Engineer: The target is phosphoribosyl-ATP pyrophosphatase from Methanocella arvoryzae, and the site spans helices and nearby loops. The binder is an antibody Fv, numbered sequentially along each chain.

Target: MADVLDEVYAVIADRKVNPKEGSYTTSLYNHRKGIDKVLEKIGEESTELIIAAKNGGEKEIVSECADLFFHAMVLLAAKDIPFEKIKEEFERRRK

Starting design: VH: QVQLVQSGAEVKKPGASVKVSCKASGYTDTDLAIHWVRQAPGQGLEWMGRIALGFDYTKYAPRLQDRVTMTRDTSTSTVYMELSSLRSEDTAVYYCARSFYFDDELPYWGQGTTVTVSS VL: DVVMTQSPLSLPVTLGQPASISCKSSQSLSINGFSGYLNWFQQRPGQSPRRLIYEDSVRASGVPDRFSGSGSGTDFTLKISRVEAEDVGVYYCMQHLQKPLTFGQGTRLEIK

A model of the two together, with the target as the first chain:
């Protein structure tokens, strides 16, 4: 059974091969800056998460963390790295 | 063509509330956000906040957070901005503007709604 | 909040001559070496704002090439190479690195 993160990644990866007009994810793949736009968003969302941790409550922290995870998933898909590779790496570290 | 169409002008007394609508045409993806920006007569632009279209999340400017509420009706692709406890300094043109939720560039603006607060 | 300061606030210009508008932010609009968080808008009399420049220096679709944006960090400039009558209006810079989004005070461009 795929969990919600697997489903989110699947949509992200699908936008790469099936572009959708008006989609944010499609706009990232087609951005004039190439992959650097995704990297910018990761930096931006990381900063927002830090700010939320210092000044915000649970809602802000959860929201900014989800935003960061989303863009990390876009990076993985852009590099053709399956989300399973992340799960496998965490499994390897459990020992 | 992306279009944002706002409700008509309003005249209110101090202490009342106003609710302005903004209808966003032409999409089914949940990646968007609607911002509200106001402009008092002869003055500059003030960002009031934004609302996600795809999920229940809002961010308000700290100066207004106690008085502003933004809501959405996904069945009609319409967002609403409500400002309560109106004062004369709330007299302004209120604009909605559209961005991606994750990218606060404001490429598309509504036509503006004039709100006048007078005794 | 990031404070955006424009100068001049009033800019009378002769038709056909260049114009230059400065925008300064109270803190750097770069993060981790990345930039592109500064927009320029034009507001003609009686109209909604219109995006001219995004990502510091990229002209929006349909914007004439006489408009250009430049700058980085805290100092940004909008230039009009040859002012035309239709350029009359108020020009705003806006930062979107941090919320709340903040605008400069505006620069009123007029034909003298």
């Amino acid at each position: 059974m795929a969990d919600v993160l697997d489903e989110v990644y699947a949509v992200i990866a699908d936008r790469k091969v099936n572009p959708k007009e008006g989609s944010y994810t499609t706009s990232l793949y087609n951005h004039r800056k190439g992959i650097d736009k995704v990297l910018e968003k990761i930096g931006e969302e990381s900063t927002e998460l830090i700010i939320a941790a210092k000044n915000g409550g649970e809602k802000e922290i959860v929201s900014e963390c989800a935003d960061l995870f989303f863009h990390a998933m876009v990076l993985l898909a852009a590099k053709d790295i399956p989300f399973e590779k992340i799960k496998e790496e965490f499994e390897r570290r459990r020992k | 063509q992306v279009q944002l169409v706002q409700s008509g002008a309003e005249v209110k007394k101090p202490g009342a509330s106003v609710k302005v609508s903004c209808k966003a045409s032409g999409y089914t993806d949940t990646d968007l956000a609607i911002h509200w920006v106001r402009q008092a007569p002869g003055q500059g632009l003030e960002w009031m906040g934004r609302i996600a279209l795809g999920f229940d999340y809002t961010k308000y400017a700290p100066r207004l957070q106690d008085r502003v509420t933004m809501t959405r009706d996904t069945s009609t692709s319409t967002v609403y901005m409500e400002l309560s406890s109106l004062r004369s300094e709330d007299t302004a043109v209120y604009y909605c503007a559209r961005s991606f939720y994750f990218d606060d560039e404001l490429p598309y603006w509504g036509q503006g709604t004039t709100v006048t607060v007078s005794s | 909040d990031v404070v955006m300061t424009q100068s001049p606030l009033s800019l009378p210009v002769t038709l056909g001559q260049p114009a230059s508008i400065s925008c300064k932010s109270s803190q750097s609009l770069s993060i981790n070496g990345f930039s592109g968080y500064l927009n320029w808008f034009q507001q003609r009399p009686g109209q909604s704002p219109r995006r001219l420049i995004y990502e510091d220096s990229v002209r929006a679709s349909g914007v004439p090439d006489r408009f250009s944006g430049s700058g980085s960090g805290t100092d940004f400039t909008l230039k009009i190479s040859r002012v035309e009558a239709e350029d009359v209006g108020v020009y705003y810079c806006m930062q979107h690195l941090q919320k709340p989004l903040t605008f400069g005070q505006g620069t009123r461009l007029e034909i003298k």

Analyst: Every structure and shift in binding here is computed from modelled interfaces, not measured.

Engineer: How do tyrosine in place of heavy Phe100 and proline in place of heavy Asp103 look for binding?

Analyst: Very poor; predicted binding deteriorates sharply. Heavy Phe100 rests against target Gly22, Ser23, Tyr24 and Ser27, while heavy Asp103 forms a salt bridge with target Lys37. The variant cannot be placed reliably, so blaming the lost charge or proline's rigidity is conjecture.

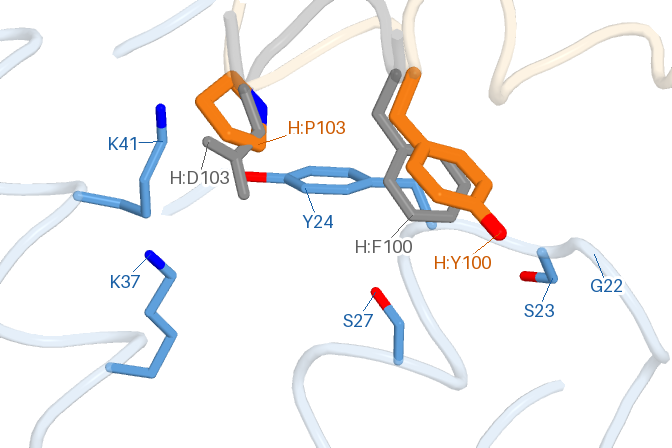
Heavy Tyr100 and Pro103 near target Tyr24 and Lys37, with old side chains gray, new ones orange and target residues blue. Each close-up shows one of several predicted models, with close polar atoms joined by dashes; the text counts only contacts that most of the models share.

Engineer: Give a verdict on asparagine in place of heavy Tyr57 and tyrosine in place of heavy Phe100: tighter, looser or the same?

Analyst: About the same, as modelled, so the baseline stands. Heavy Asn57 trades packing against target Ser63 for a hydrogen bond, and heavy Tyr100 keeps phenylalanine's contacts.

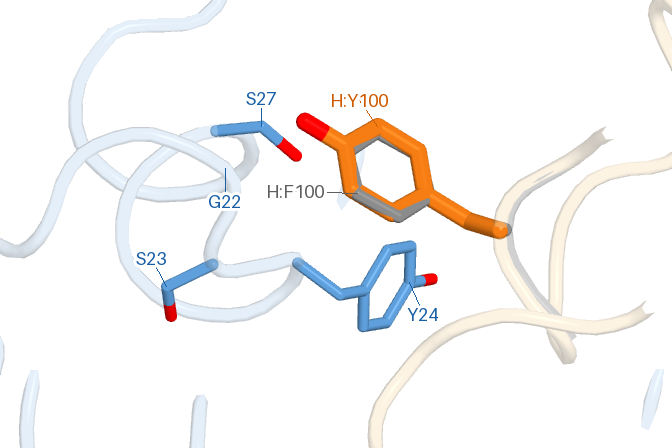
Tyrosine in place of heavy Phe100, with target Gly22, Ser23, Tyr24 and Ser27.

Engineer: Would a variant with aspartate in place of heavy Thr28, tryptophan in place of heavy Asp29 and tyrosine in place of light Glu55 outcompete the baseline?

Analyst: No, it is predicted to lose. Heavy Asp28 gains a salt bridge to target Lys20, but those from heavy 29 to target Arg15 and light 55 to target Arg32 disappear. The losses may outweigh the gain.

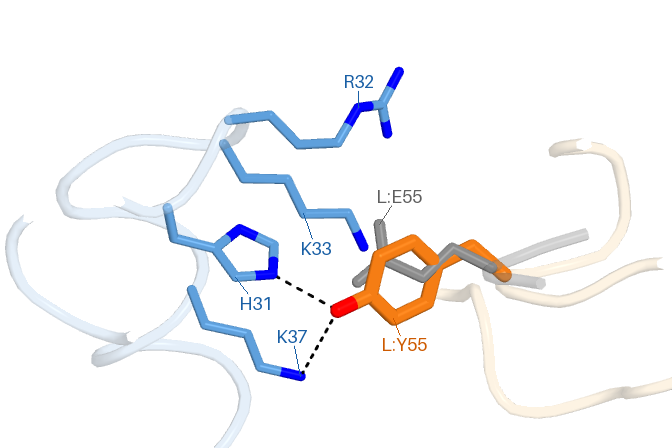
Tyrosine in place of light Glu55, with target His31, Arg32, Lys33 and Lys37.

Engineer: Is it neutral to put phenylalanine in place of heavy Asp31, asparagine in place of heavy Tyr57 and aspartate in place of heavy Pro107?

Analyst: No, it's predicted to be beneficial, and all three enter the baseline. Heavy 31 gives up a hydrogen bond to target Tyr24's backbone but now lies against both Tyr24 and Phe70, aromatic neighbours that plausibly suit a ring. Heavy Asn57 hydrogen-bonds to target Ser63, and heavy 107 has no lasting contact either way. The credit cannot be divided.

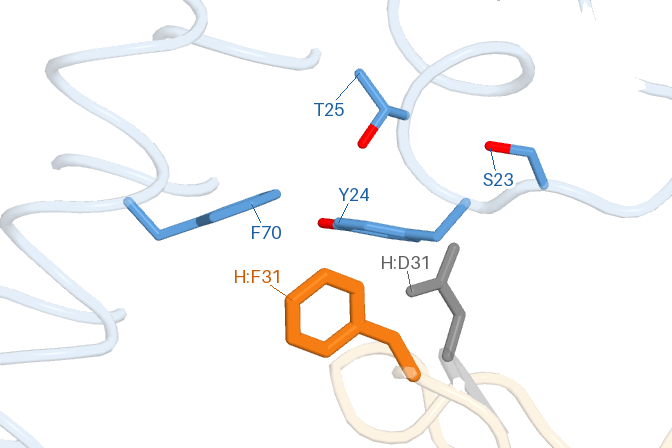
Phenylalanine in place of heavy Asp31, with target Tyr24 and Phe70.

Engineer: How do leucine in place of heavy Phe102 and asparagine in place of light Phe34 look?

Analyst: Very poor; computed binding falls steeply. Heavy Phe102 nestles among target Tyr24, Asp67, Phe70 and His71, and light Phe34 covers target Leu39 and Glu40. Either ring may matter, but no dependable structure emerges to say which.

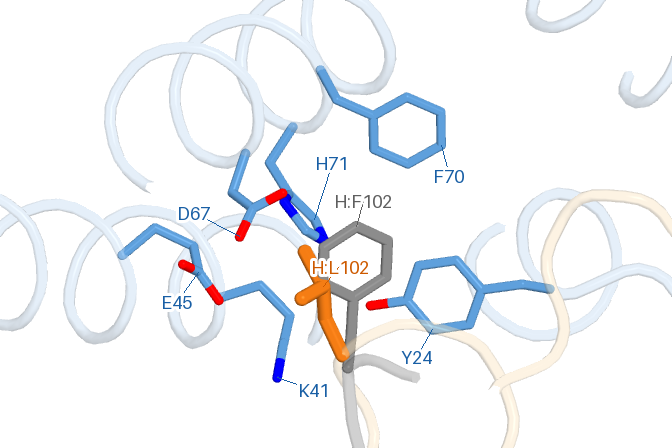
Leucine in place of heavy Phe102, with target Tyr24, Asp67, Phe70 and His71.

Engineer: Your verdict on serine in place of heavy Tyr27 and valine in place of heavy Phe31?

Analyst: Much looser, by prediction. Heavy 27 loses target Gly22, and heavy 31 loses target Tyr24 and Phe70, probably because the smaller side chains cannot reach. Heavy Asp103's salt bridges also vanish.

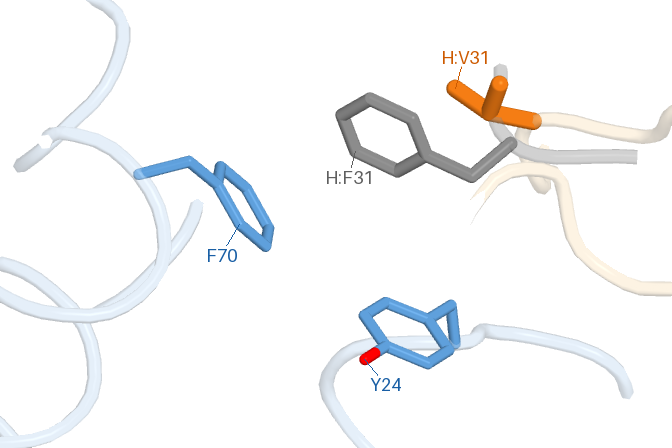
Valine in place of heavy Phe31, with target Tyr24 and Phe70.

Engineer: Would tyrosine in place of heavy Phe31, with leucine in place of light Ile31, beat the baseline?

Analyst: Yes, it is expected to, and both carry forward. Heavy Tyr31 keeps a ring against target Tyr24 and Phe70, while light 31 moves from target Thr47 to Glu44. These contacts don't clearly explain the gain.

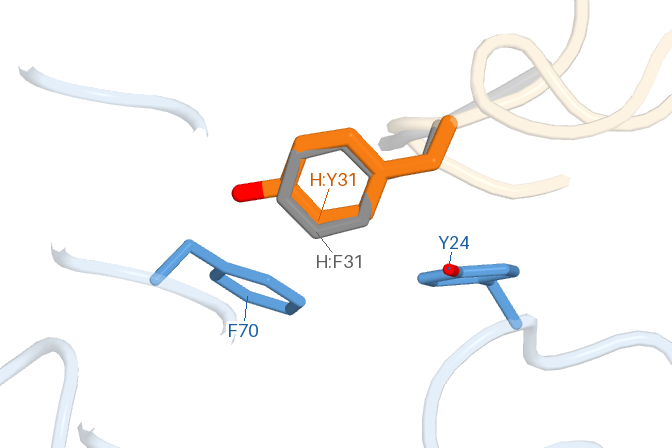
Tyrosine in place of heavy Phe31, with target Tyr24 and Phe70.

Engineer: Are asparagine in place of heavy Tyr101 and leucine in place of light Glu55 neutral?

Analyst: No, they're predicted to be severely detrimental. Heavy Tyr101 only grazes target Ser63 and Asp67, whereas light Glu55 hydrogen-bonds to target His31 and pairs with Arg32. Leucine's side chain can do neither, though without a trustworthy structure the cause stays uncertain.

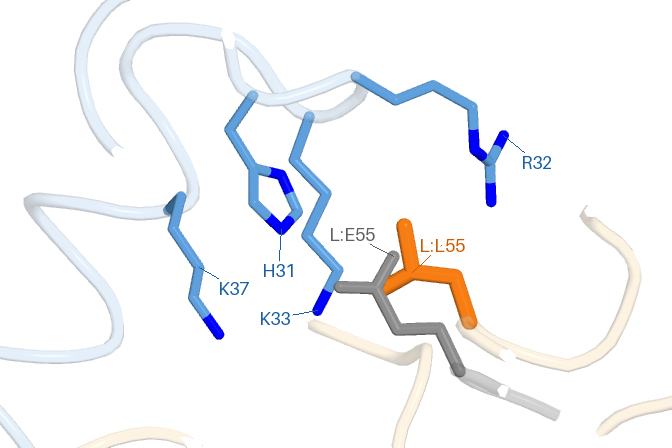
Leucine in place of light Glu55, with target His31 and Arg32.

Engineer: How do serine in place of heavy Phe100 and isoleucine in place of heavy Phe102 look?

Analyst: Very poor; modelled binding deteriorates greatly. The antibody shifts, heavy 100 loses its hold, and heavy 102 leaves target Asp67, Phe70 and His71 for the area around Leu28. The two rings may help seat the binder.

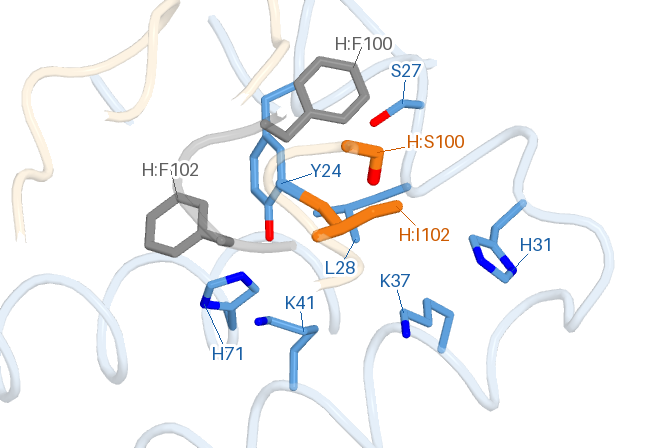
Serine and isoleucine in place of heavy Phe100 and Phe102, with target Tyr24, Leu28 and His71.

Engineer: Proline in place of heavy Asp56 and lysine in place of light Tyr37: tighter, looser or the same?

Analyst: Tighter, by prediction, and both join the baseline. Light 37 exchanges hydrogen bonds to target Glu40 and Glu44 for salt bridges, which plausibly outweigh repulsion from target Lys37 and Lys41. Heavy 56 has no stable contact before or after, but could contribute indirectly.

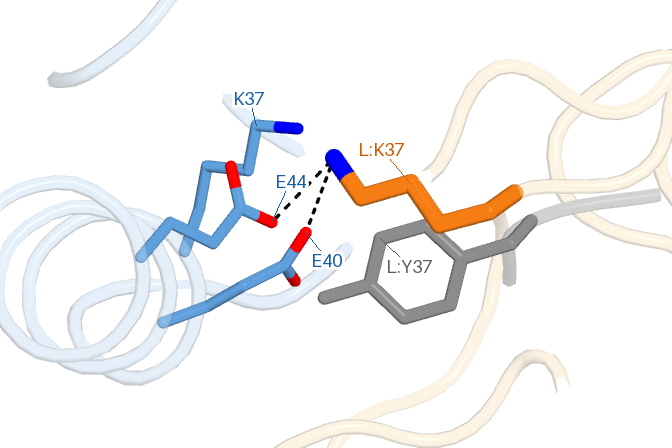
Lysine in place of light Tyr37, with target Lys37, Glu40 and Glu44.

Engineer: Would serine in place of heavy Asp29, with threonine in place of heavy Phe102, outcompete that baseline?

Analyst: No, it is expected to lose heavily. Heavy 29 drops its hydrogen bond to target Tyr24's backbone. Heavy Thr102 hydrogen-bonds to Tyr24 and still meets target His71, but seems too small to cover Asp67 and Phe70.

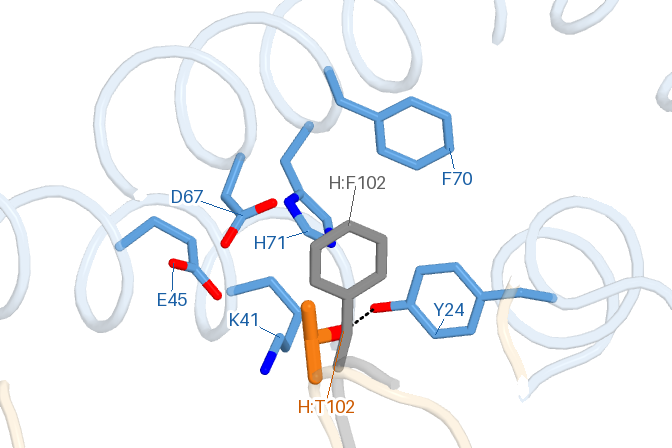
Threonine in place of heavy Phe102, with target Tyr24, Phe70 and His71.

Engineer: Is a trial of histidine in place of heavy Asp29 and leucine in place of light Lys37 neutral?

Analyst: No, it's computed to be highly detrimental. Heavy His29 hydrogen-bonds to the target backbone at Gly22 and Tyr24, but light 37 forfeits both salt bridges, a likely cost. Heavy Tyr31 also slips off target Tyr24.

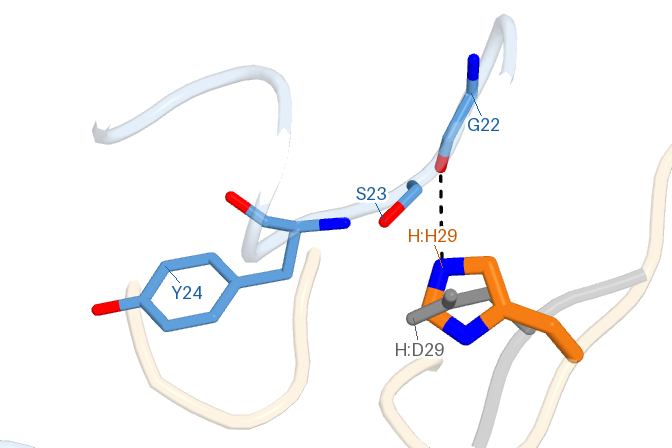
Histidine in place of heavy Asp29, with target Gly22, Ser23 and Tyr24.

Engineer: How do methionine in place of heavy Asp103, serine in place of light Val58 and leucine in place of light Gln98 look?

Analyst: Poor; predicted binding deteriorates. Heavy 103 swaps its salt bridge for packing against target Tyr24, Lys37 and Lys41, perhaps a bad trade beside two positive charges. Light 58 goes from packing to hydrogen bonding with target Arg32, and light 98 remains unengaged.

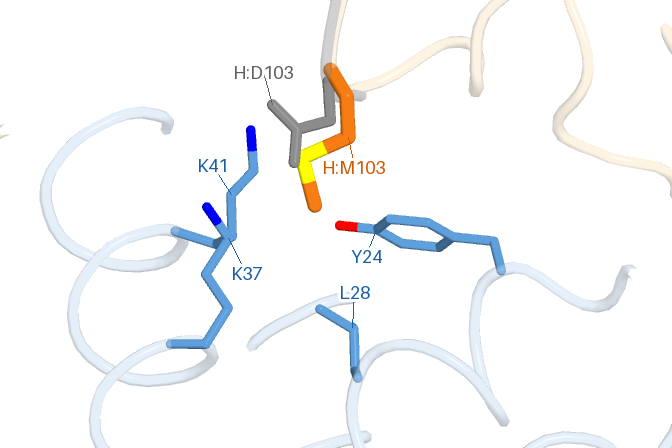
Methionine in place of heavy Asp103, with target Tyr24, Lys37 and Lys41.

Engineer: Your verdict on phenylalanine in place of heavy Tyr31 and tyrosine in place of heavy Phe100?

Analyst: Looser, as modelled. Both rings keep their partners, and heavy Tyr100 adds hydrogen bonds to the target backbone at Gly22 and Ser23. However, heavy Asp29 loses target Ser23 and Tyr24, which may cost more.

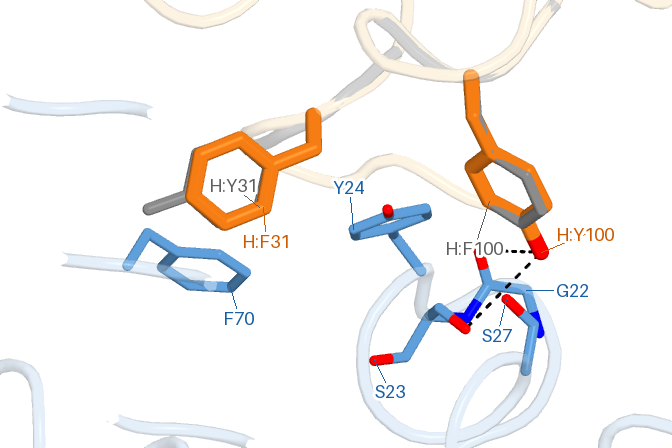
The changes to heavy Phe31 and Tyr100, with target Gly22, Ser23, Tyr24 and Phe70.

Engineer: Would phenylalanine in place of heavy Tyr31, with arginine in place of heavy Phe102, beat the baseline?

Analyst: No, it is predicted to lose by far. Heavy Phe31 keeps its neighbours, while heavy Arg102 forms salt bridges with target Glu45, Glu64 and Asp67 but abandons Tyr24, Phe70 and His71. Charge pairing apparently cannot replace that aromatic packing.

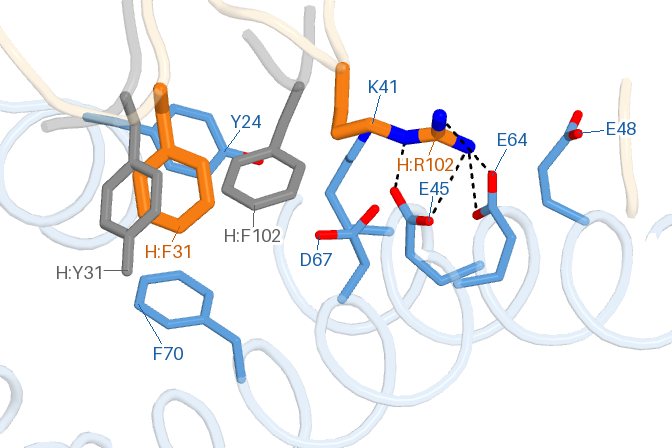
The changes to heavy Phe31 and Arg102, with target Glu45, Glu64, Asp67 and Phe70.

Engineer: Is it neutral to combine phenylalanine in place of heavy Tyr31, tyrosine in place of heavy Phe100 and leucine in place of light Asn32?

Analyst: No, it's predicted to be detrimental. Light 32 goes from brushing target Gly43, Glu44 and Thr47 to resting on Gly43. Both heavy rings keep their packing, and Tyr100 hydrogen-bonds to target Gly22's backbone, so the contacts leave the decline unexplained.

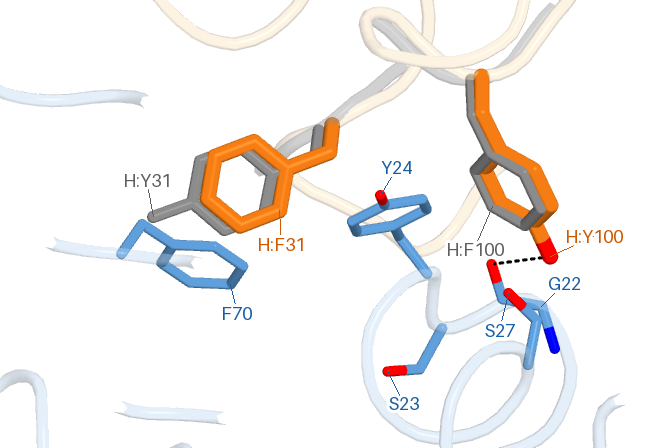
The changes to heavy Phe31 and Tyr100, with target Gly22, Tyr24, Ser27 and Phe70.

Engineer: Which design is best overall?

Analyst: The one carrying heavy Tyr31, Pro56, Asn57 and Asp107 with light Leu31 and Lys37. It is predicted to bind far better than the start, with a confidently modelled interface.

Final design: VH: QVQLVQSGAEVKKPGASVKVSCKASGYTDTYLAIHWVRQAPGQGLEWMGRIALGFPNTKYAPRLQDRVTMTRDTSTSTVYMELSSLRSEDTAVYYCARSFYFDDELDYWGQGTTVTVSS VL: DVVMTQSPLSLPVTLGQPASISCKSSQSLSLNGFSGKLNWFQQRPGQSPRRLIYEDSVRASGVPDRFSGSGSGTDFTLKISRVEAEDVGVYYCMQHLQKPLTFGQGTRLEIK

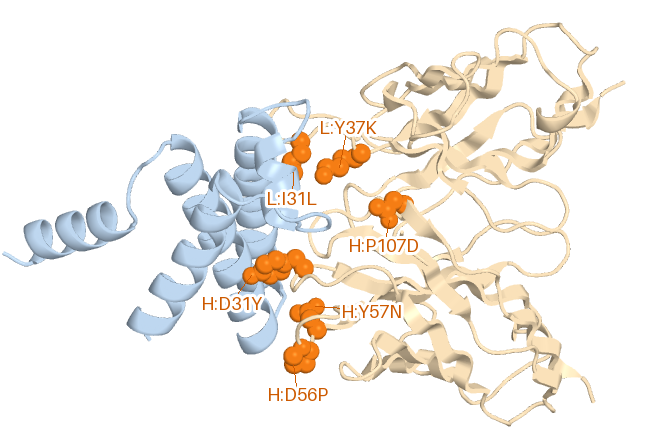
The final complex, with the target pale blue, the binder pale orange and side chains that differ from the start as orange spheres.

Engineer: What does this target want from a binder?

Analyst: The predictions favor aromatic rings around target Tyr24: tyrosine at heavy 31 and phenylalanine at heavy 102, both also reaching target Phe70, plus phenylalanine at heavy 100. Light Phe34 and Leu31 extend the packing to target Leu39 and Glu44, and heavy Asp29 holds the target backbone.

They also favor matched charges: light Lys37 against target Glu40 and Glu44, heavy Asp103 against target Lys37, and light Glu55 against target Arg32. They disfavor shrinking the rings, putting arginine at heavy 102, or making those three charged partners neutral. Because every trial combines changes, each single-position preference remains an inference.